Q: The target is the iron transporter FeoA from Paraclostridium: MSVNKLSIGSSGIVDYIFGENDFTRRLLALGCIEGTKITVKKIAPLGDPIIVNFRGFDIALRKKEAEYIKIK

The starting minibinder has 94 residues: MSLEEKLEAAKRFAQALAEAMQREQGGINTEGIEVKILEPGIFYFRISGFMFVFDFDARDIWVAAPPGLSIREIQEYEATADETTEAFFKELDQ

Predicted structure:
């Protein structure tokens, strides 16, 4: 299941991040890795962007980027 | 460019970004910014509670904000980072 399937206020535990690209490397650098708790805070009306929190940081994800983050 | 040259460029970039954030939104500490190398050409630094990953070769910047900002506020900081990136590389290409 991907982060983009979570409702506002729901959390998941990151299982893995799909792909080996600039986005996945940036997530690793920011500390969003396997086992990280990630919470959907806000979703824009059109479903993009999605604001998620992990480790005390908010980041804006495009819908496509949220699809790469797989949760347990 | 060598990794050393990219690191010095990344340091200049981080300073320029902090100054832009202070100009546009205010409340930014522009001093003491430490730039770290994550991989050759990819740099990490923090500005006033924000975290940034700067990919020199891709000419791209990624922002993680402190908690509590609205979608609009986060997008404004992202726009500042994107504009600073564009200006930085325009100058570098001359």
């Amino acid at each position: 299941m991907s982060v983009n399937k979570l409702s506002i206020g729901s959390s998941g535990i990151v299982d893995y991040i799909f792909g080996e690209n600039d986005f996945t490397r940036r997530l690793l650098a920011l500390g969003c890795i396997e086992g990280t708790k990630i919470t959907v805070k806000k979703i824009a009306p059109l479903g993009d962007p999605i604001i998620v929190n992990f480790r005390g940081f908010d980041i804006a994800l495009r819908k496509k980027e949220a699809e790469y983050i797989k949760i347990k | 460019m060598s990794l050393e040259e990219k690191l010095e460029a990344a340091k200049r970039f981080a300073q320029a970004l902090a100054e832009a954030m202070q100009r546009e939104q205010g409340g930014i500490n522009t001093e003491g910014i430490e730039v770290k190398i994550l991989e050759p050409g990819i740099f990490y630094f923090r500005i006033s509670g924000f975290m940034f990953v700067f990919d020199f070769d891709a000419r791209d910047i990624w922002v993680a904000a402190p908690p509590g900002l609205s979608i609009r506020e986060i997008q404004e900081y992202e726009a500042t980072a994107d504009e600073t990136t564009e200006a930085f590389f325009k100058e570098l290409d001359q």

What does the site look like?

A: FeoA offers a helical stretch, including Asp22, Arg25, Arg26, Ala29 and Leu30, beside strands and loops carrying Lys42, Ala44, Pro49, Ile51, Phe57, Asp58 and Ile59. All structures and binding outcomes here are computed predictions, not measurements.

Q: What does p.Val53Ala do in the binder's third strand?

A: The starting design, our baseline, has no reliable pose, so Val53's contacts are unknown. The variant scores below it and is also poorly placed, leaving no structural explanation.

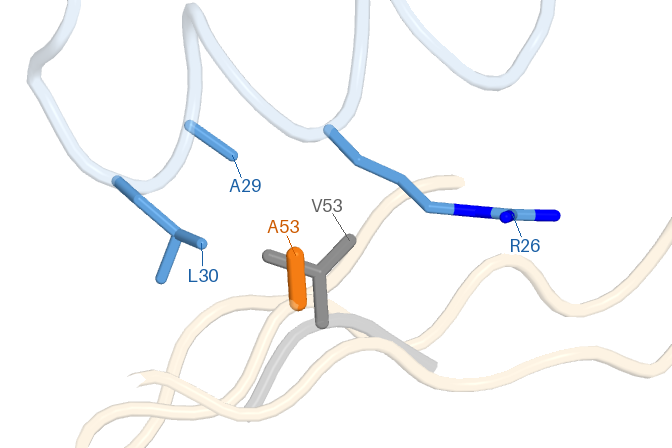
The p.Val53Ala substitution, with the old side chain gray, the new one orange, and target Arg26, Ala29 and Leu30 blue. The close-ups each come from a single predicted structure, whose polar contacts are dashed; the text goes by what most predictions agree on, which may be fewer bonds.

Q: And p.Val53Asp?

A: Putting a negative charge in place of that valine also scores below the baseline. The pose stays uncertain.

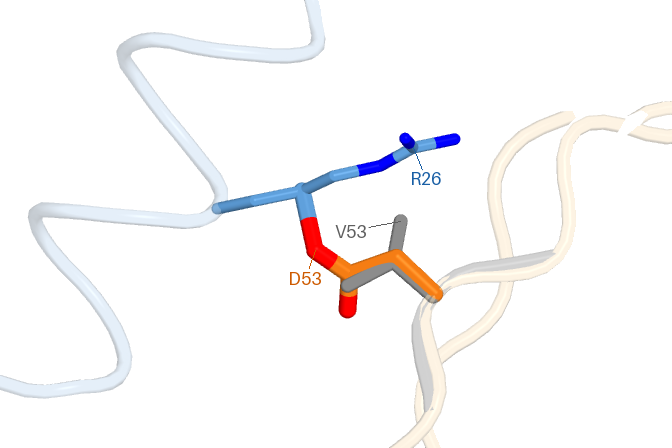
Target Arg26 with p.Val53Asp, the old binder overlaid on the new pose.

Q: What about p.Asp55Trp, on the same strand?

A: Asp55 has no assignable partners, and the bulky aromatic is predicted to diminish binding. No dependable pose emerges to say why.

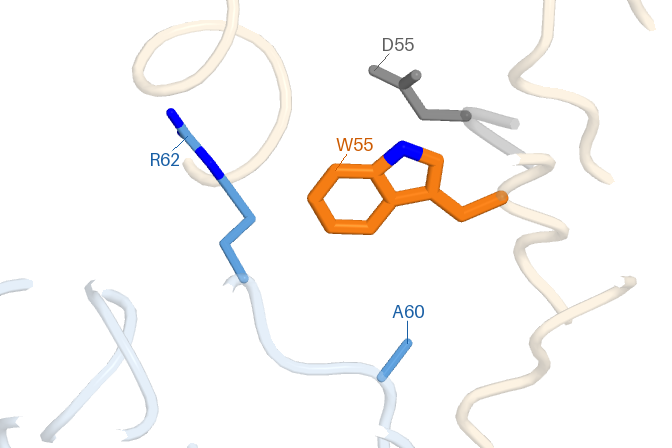
Target Ala60 and Arg62 with p.Asp55Trp, the old binder overlaid on the new pose.

Q: And p.Asp55Asn?

A: This keeps the aspartate's approximate shape without its charge. It too scores below the baseline, with its placement unresolved.

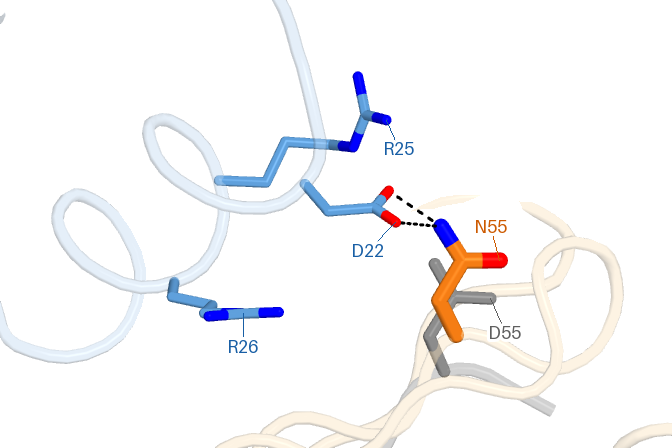
Target Asp22, Arg25 and Arg26 with p.Asp55Asn.

Q: How does p.Trp62Thr fare in the fourth strand?

A: Trp62's contacts are likewise unknown. The substitution is predicted to boost binding and becomes the baseline. The binder now has a credible pose, with Thr62 hydrogen-bonding to target Arg26 and resting against Arg26 and Leu30. A small polar side chain probably fits where tryptophan is too bulky.

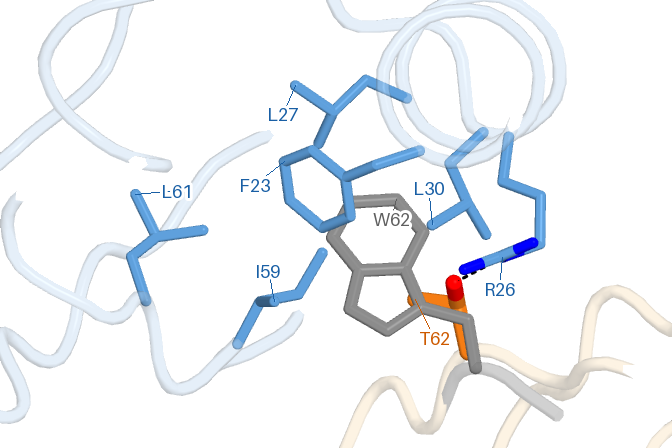
Target Phe23, Arg26, Leu27, Leu30, Ile59 and Leu61 around p.Trp62Thr.

Q: What about p.Gln25Phe, in the binder's first helix?

A: Gln25 makes no consistent contact with FeoA. The variant scores about level with the baseline and is not kept. Phenylalanine finds no steady partner either, which likely explains the indifference.

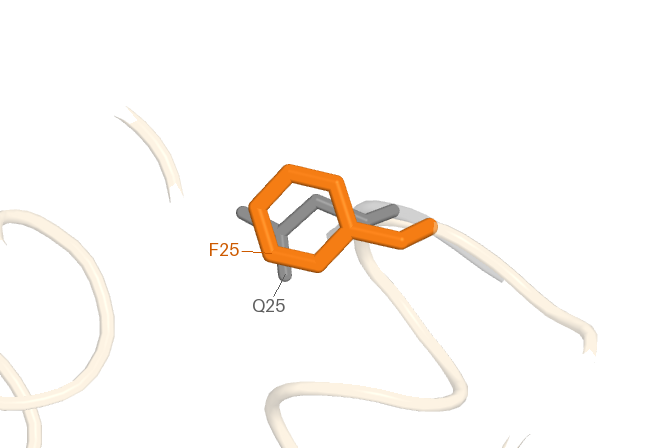
The p.Gln25Phe substitution, with no target residue near enough to draw.

Q: And p.Ala65Asp, in the fourth strand?

A: Ala65 forms a backbone-to-backbone hydrogen bond with target Asp58. The variant scores below the baseline and loses its reliable pose. A carboxylate near Asp58 may be repelled, disturbing the strand pairing.

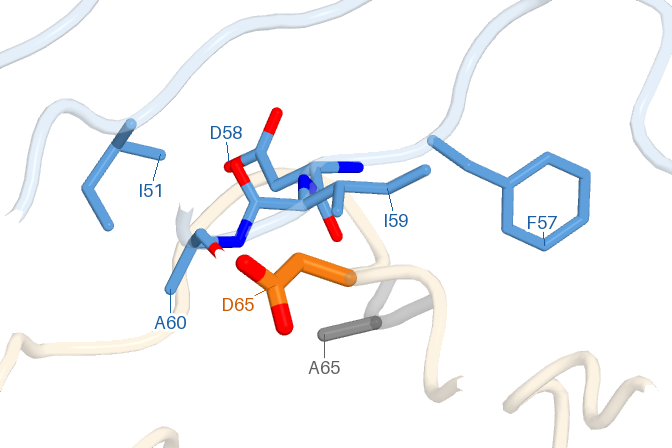
The p.Ala65Asp variant overlaid on the earlier pose, with target Ile51, Phe57, Asp58, Ile59 and Ala60.

Q: What does p.Arg46Phe do in the second strand?

A: Arg46 has no persistent target partner here. Predicted binding is essentially unchanged, so arginine stays. The ring only grazes target Phe57, apparently too lightly to matter.

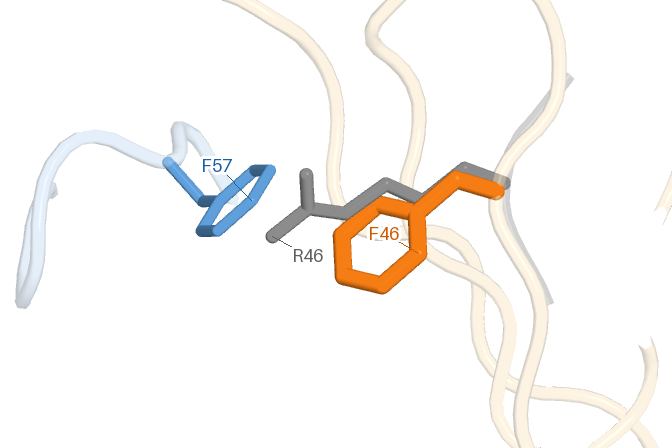
Target Phe57 with p.Arg46Phe.

Q: And p.Gln75Glu, in the second helix?

A: Gln75 just brushes target Pro49. The variant roughly ties with the baseline, which stands. Glutamate makes the same glancing contact, and its charge seems to find no partner.

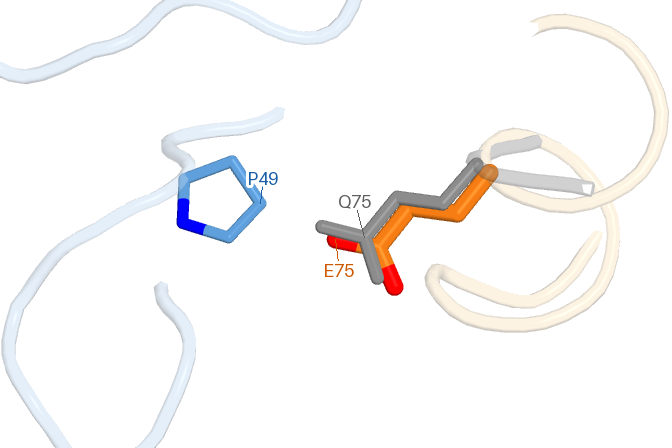
Target Pro49 with p.Gln75Glu.

Q: How about p.Ile71Leu, in that same helix?

A: Ile71 nestles among target Lys42, Ala44, Pro49 and Ile51. Leucine is predicted to diminish binding, and the pose becomes uncertain. Since the two residues are equal in size, this patch probably prefers isoleucine's branching.

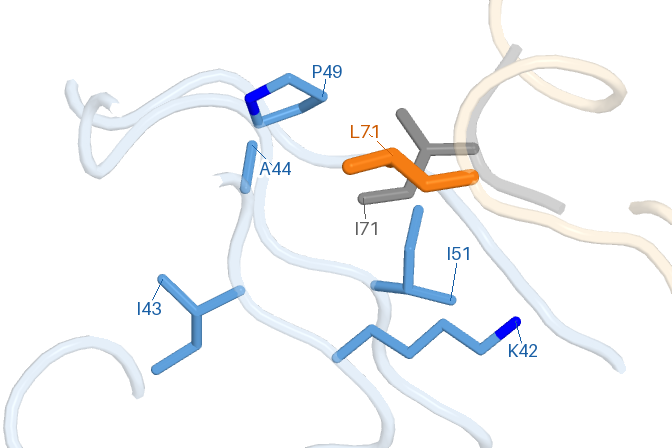
Target Lys42, Ile43, Ala44, Pro49 and Ile51 around p.Ile71Leu.

Q: What does p.Leu38Met do in the first strand?

A: Leu38 lies against target Ala29. The variant scores above the baseline and replaces it. Methionine touches Ala29 more lightly, so the contacts do not explain the gain.

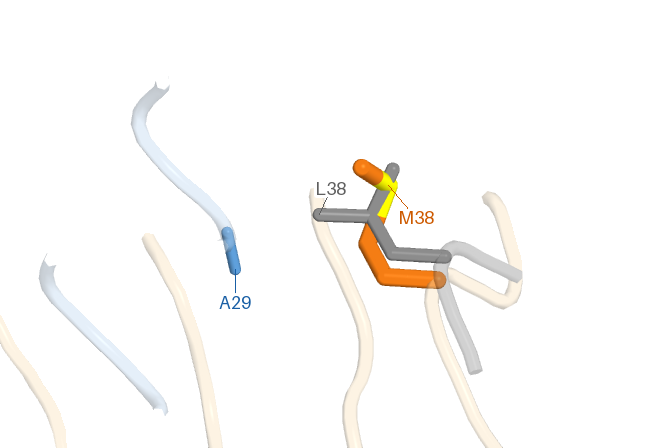
Target Ala29 with p.Leu38Met.

Q: And p.Thr62Gln?

A: Thr62 hydrogen-bonds to target Arg26 and sits against Arg26 and Leu30. Glutamine scores below the baseline. It keeps the Arg26 interactions but loses Leu30, while binder Ala58 and Asp60 lose their packing against target Asp22 and Arg26, respectively. Threonine's compact, branched shape seems to matter beyond the hydrogen bond.

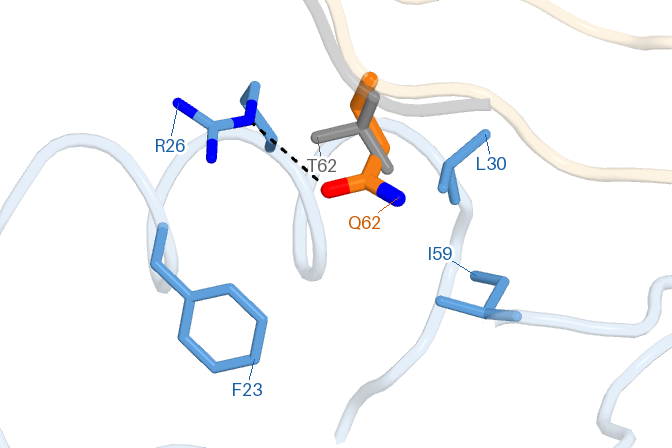
Target Phe23, Arg26, Leu30 and Ile59 around p.Thr62Gln.

Q: What does p.Val53Ala do on the present baseline?

A: Here Val53 contacts target Arg26, Ala29 and Leu30. The substitution is predicted to boost binding greatly and is carried forward. Alanine retains Arg26 and Leu30, while binder Tyr44 reaches Leu30 and binder Asp55 gains a salt bridge to Arg26. Less bulk probably lets these neighbours settle against the helix. The same substitution scores lower in the starting design, so its benefit may require the pose seen with Thr62.

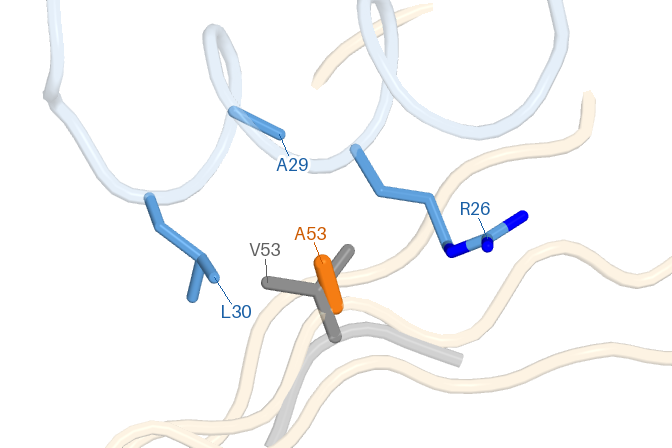
Target Arg26, Ala29 and Leu30 around p.Val53Ala.

Q: How about p.Ile42Phe, in the second strand?

A: Ile42 leans on target Arg25. The variant scores far below the baseline. The ring contacts Arg25, Arg26 and Ala29, binder Glu39 and Asp55 gain salt bridges to Arg25, and binder Ala64 meets target Leu30. However, Asp55 loses its packing and salt bridge with Arg26, and Tyr44 leaves Leu30. The ring likely disrupts an arrangement worth more than the added contacts.

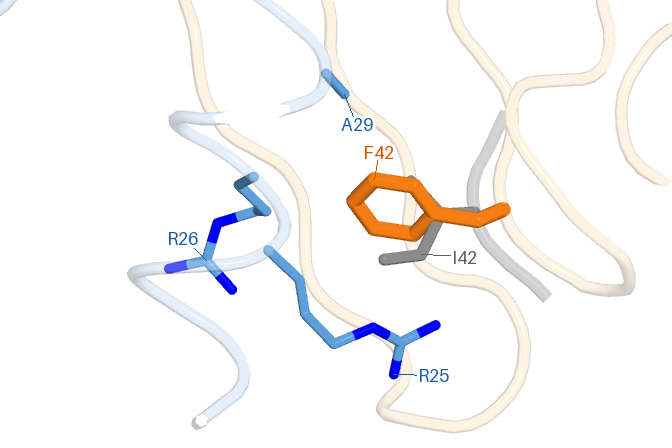
Target Arg25, Arg26 and Ala29 with p.Ile42Phe.

Q: And p.Arg46Phe on this baseline?

A: Arg46 now skims target Phe57. This time the substitution is predicted to diminish binding. The ring packs against Phe57 and binder Ala64 reaches target Leu30, but the binder again loses Tyr44's contact with Leu30 and Asp55's salt bridge to Arg26. Closer packing here may shift the binder at the helix.

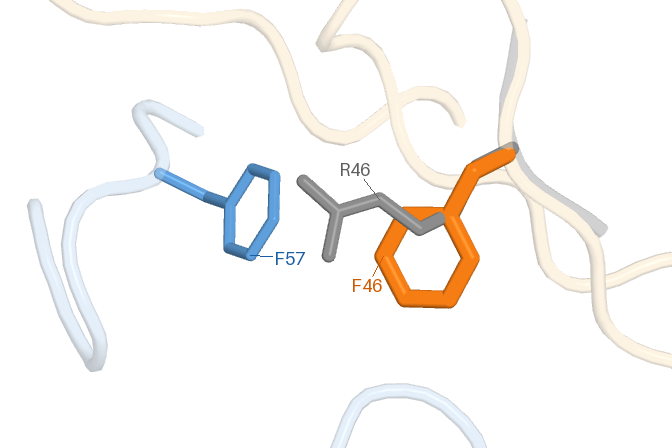
The p.Arg46Phe substitution beside target Phe57.

Q: What about p.Tyr44Arg, on the same strand?

A: Tyr44 rests on target Leu30. The variant scores above the baseline and takes its place. Arginine hydrogen-bonds to the backbone of target Ala29, a plausible source of the gain, while binder Ala64 picks up Leu30. The previous two variants also trade Tyr44 for Ala64 at Leu30, which suggests their losses owe more to the broken Asp55 salt bridge.

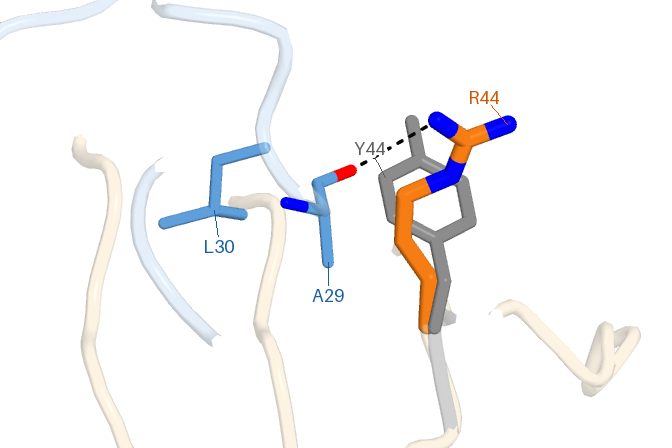
Target Ala29 and Leu30 with p.Tyr44Arg.

Q: And p.Phe52Arg, in the third strand?

A: Phe52 has only marginal contact with target Leu30. Arginine is predicted to diminish binding sharply, leaving no trustworthy pose. That faint contact hardly explains the drop; phenylalanine may instead support the binder's own fold.

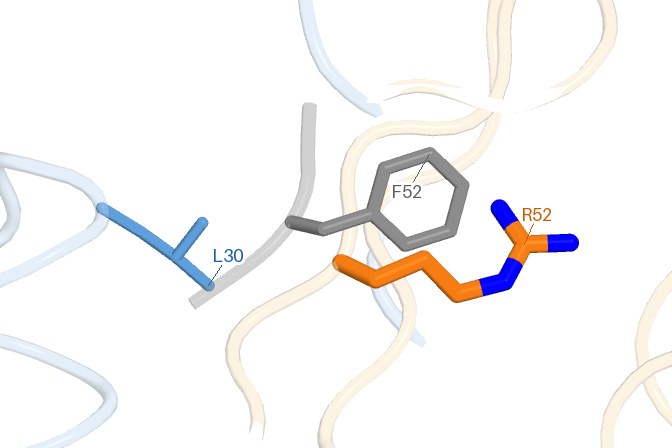
Target Leu30 with p.Phe52Arg.

Q: Which design ranks highest overall?

A: The one carrying p.Leu38Met + p.Tyr44Arg + p.Val53Ala + p.Trp62Thr, which scores far above the start and has a confidently predicted interface: MSLEEKLEAAKRFAQALAEAMQREQGGINTEGIEVKIMEPGIFRFRISGFMFAFDFDARDITVAAPPGLSIREIQEYEATADETTEAFFKELDQ

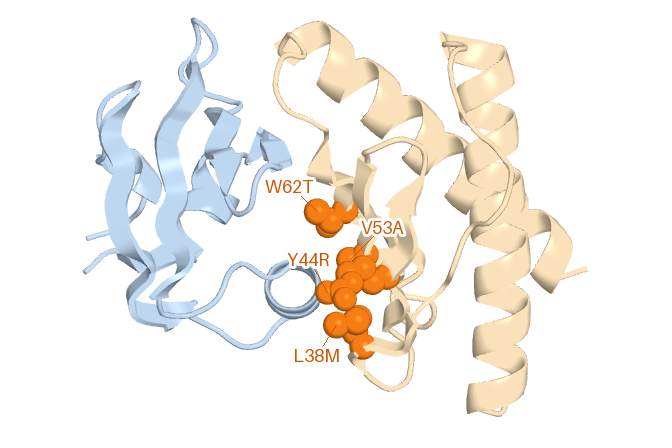
The whole complex, with FeoA pale blue, the binder pale orange, and side chains that differ from the start as orange spheres.

Q: What does this target want from a binder?

A: The predictions favor small side chains facing FeoA's Arg26 and Leu30: alanine at binder position 53 and threonine at 62. Around them, acidic residues meet the target's arginines, with Asp55 and Asp60 pairing with Arg26, and Glu39 with Arg25. Binder Ile42 also rests on Arg25, while target Ala29 takes packing from Met38 and a hydrogen bond to its backbone from Arg44.

Along FeoA's strands, the modelled interface pairs binder Ala65 with the backbone of Asp58, covers Phe57 with binder Arg46, Met51 and Ala64, and seats binder Ile71 in the patch around Pro49 and Ile51.

The predictions disfavor larger side chains at binder positions 42, 53 and 62, aspartate at 65, leucine at 71 and arginine at 52. They also argue against added aromatic contact, as at 46, when it comes at the cost of the salt bridge between binder Asp55 and target Arg26.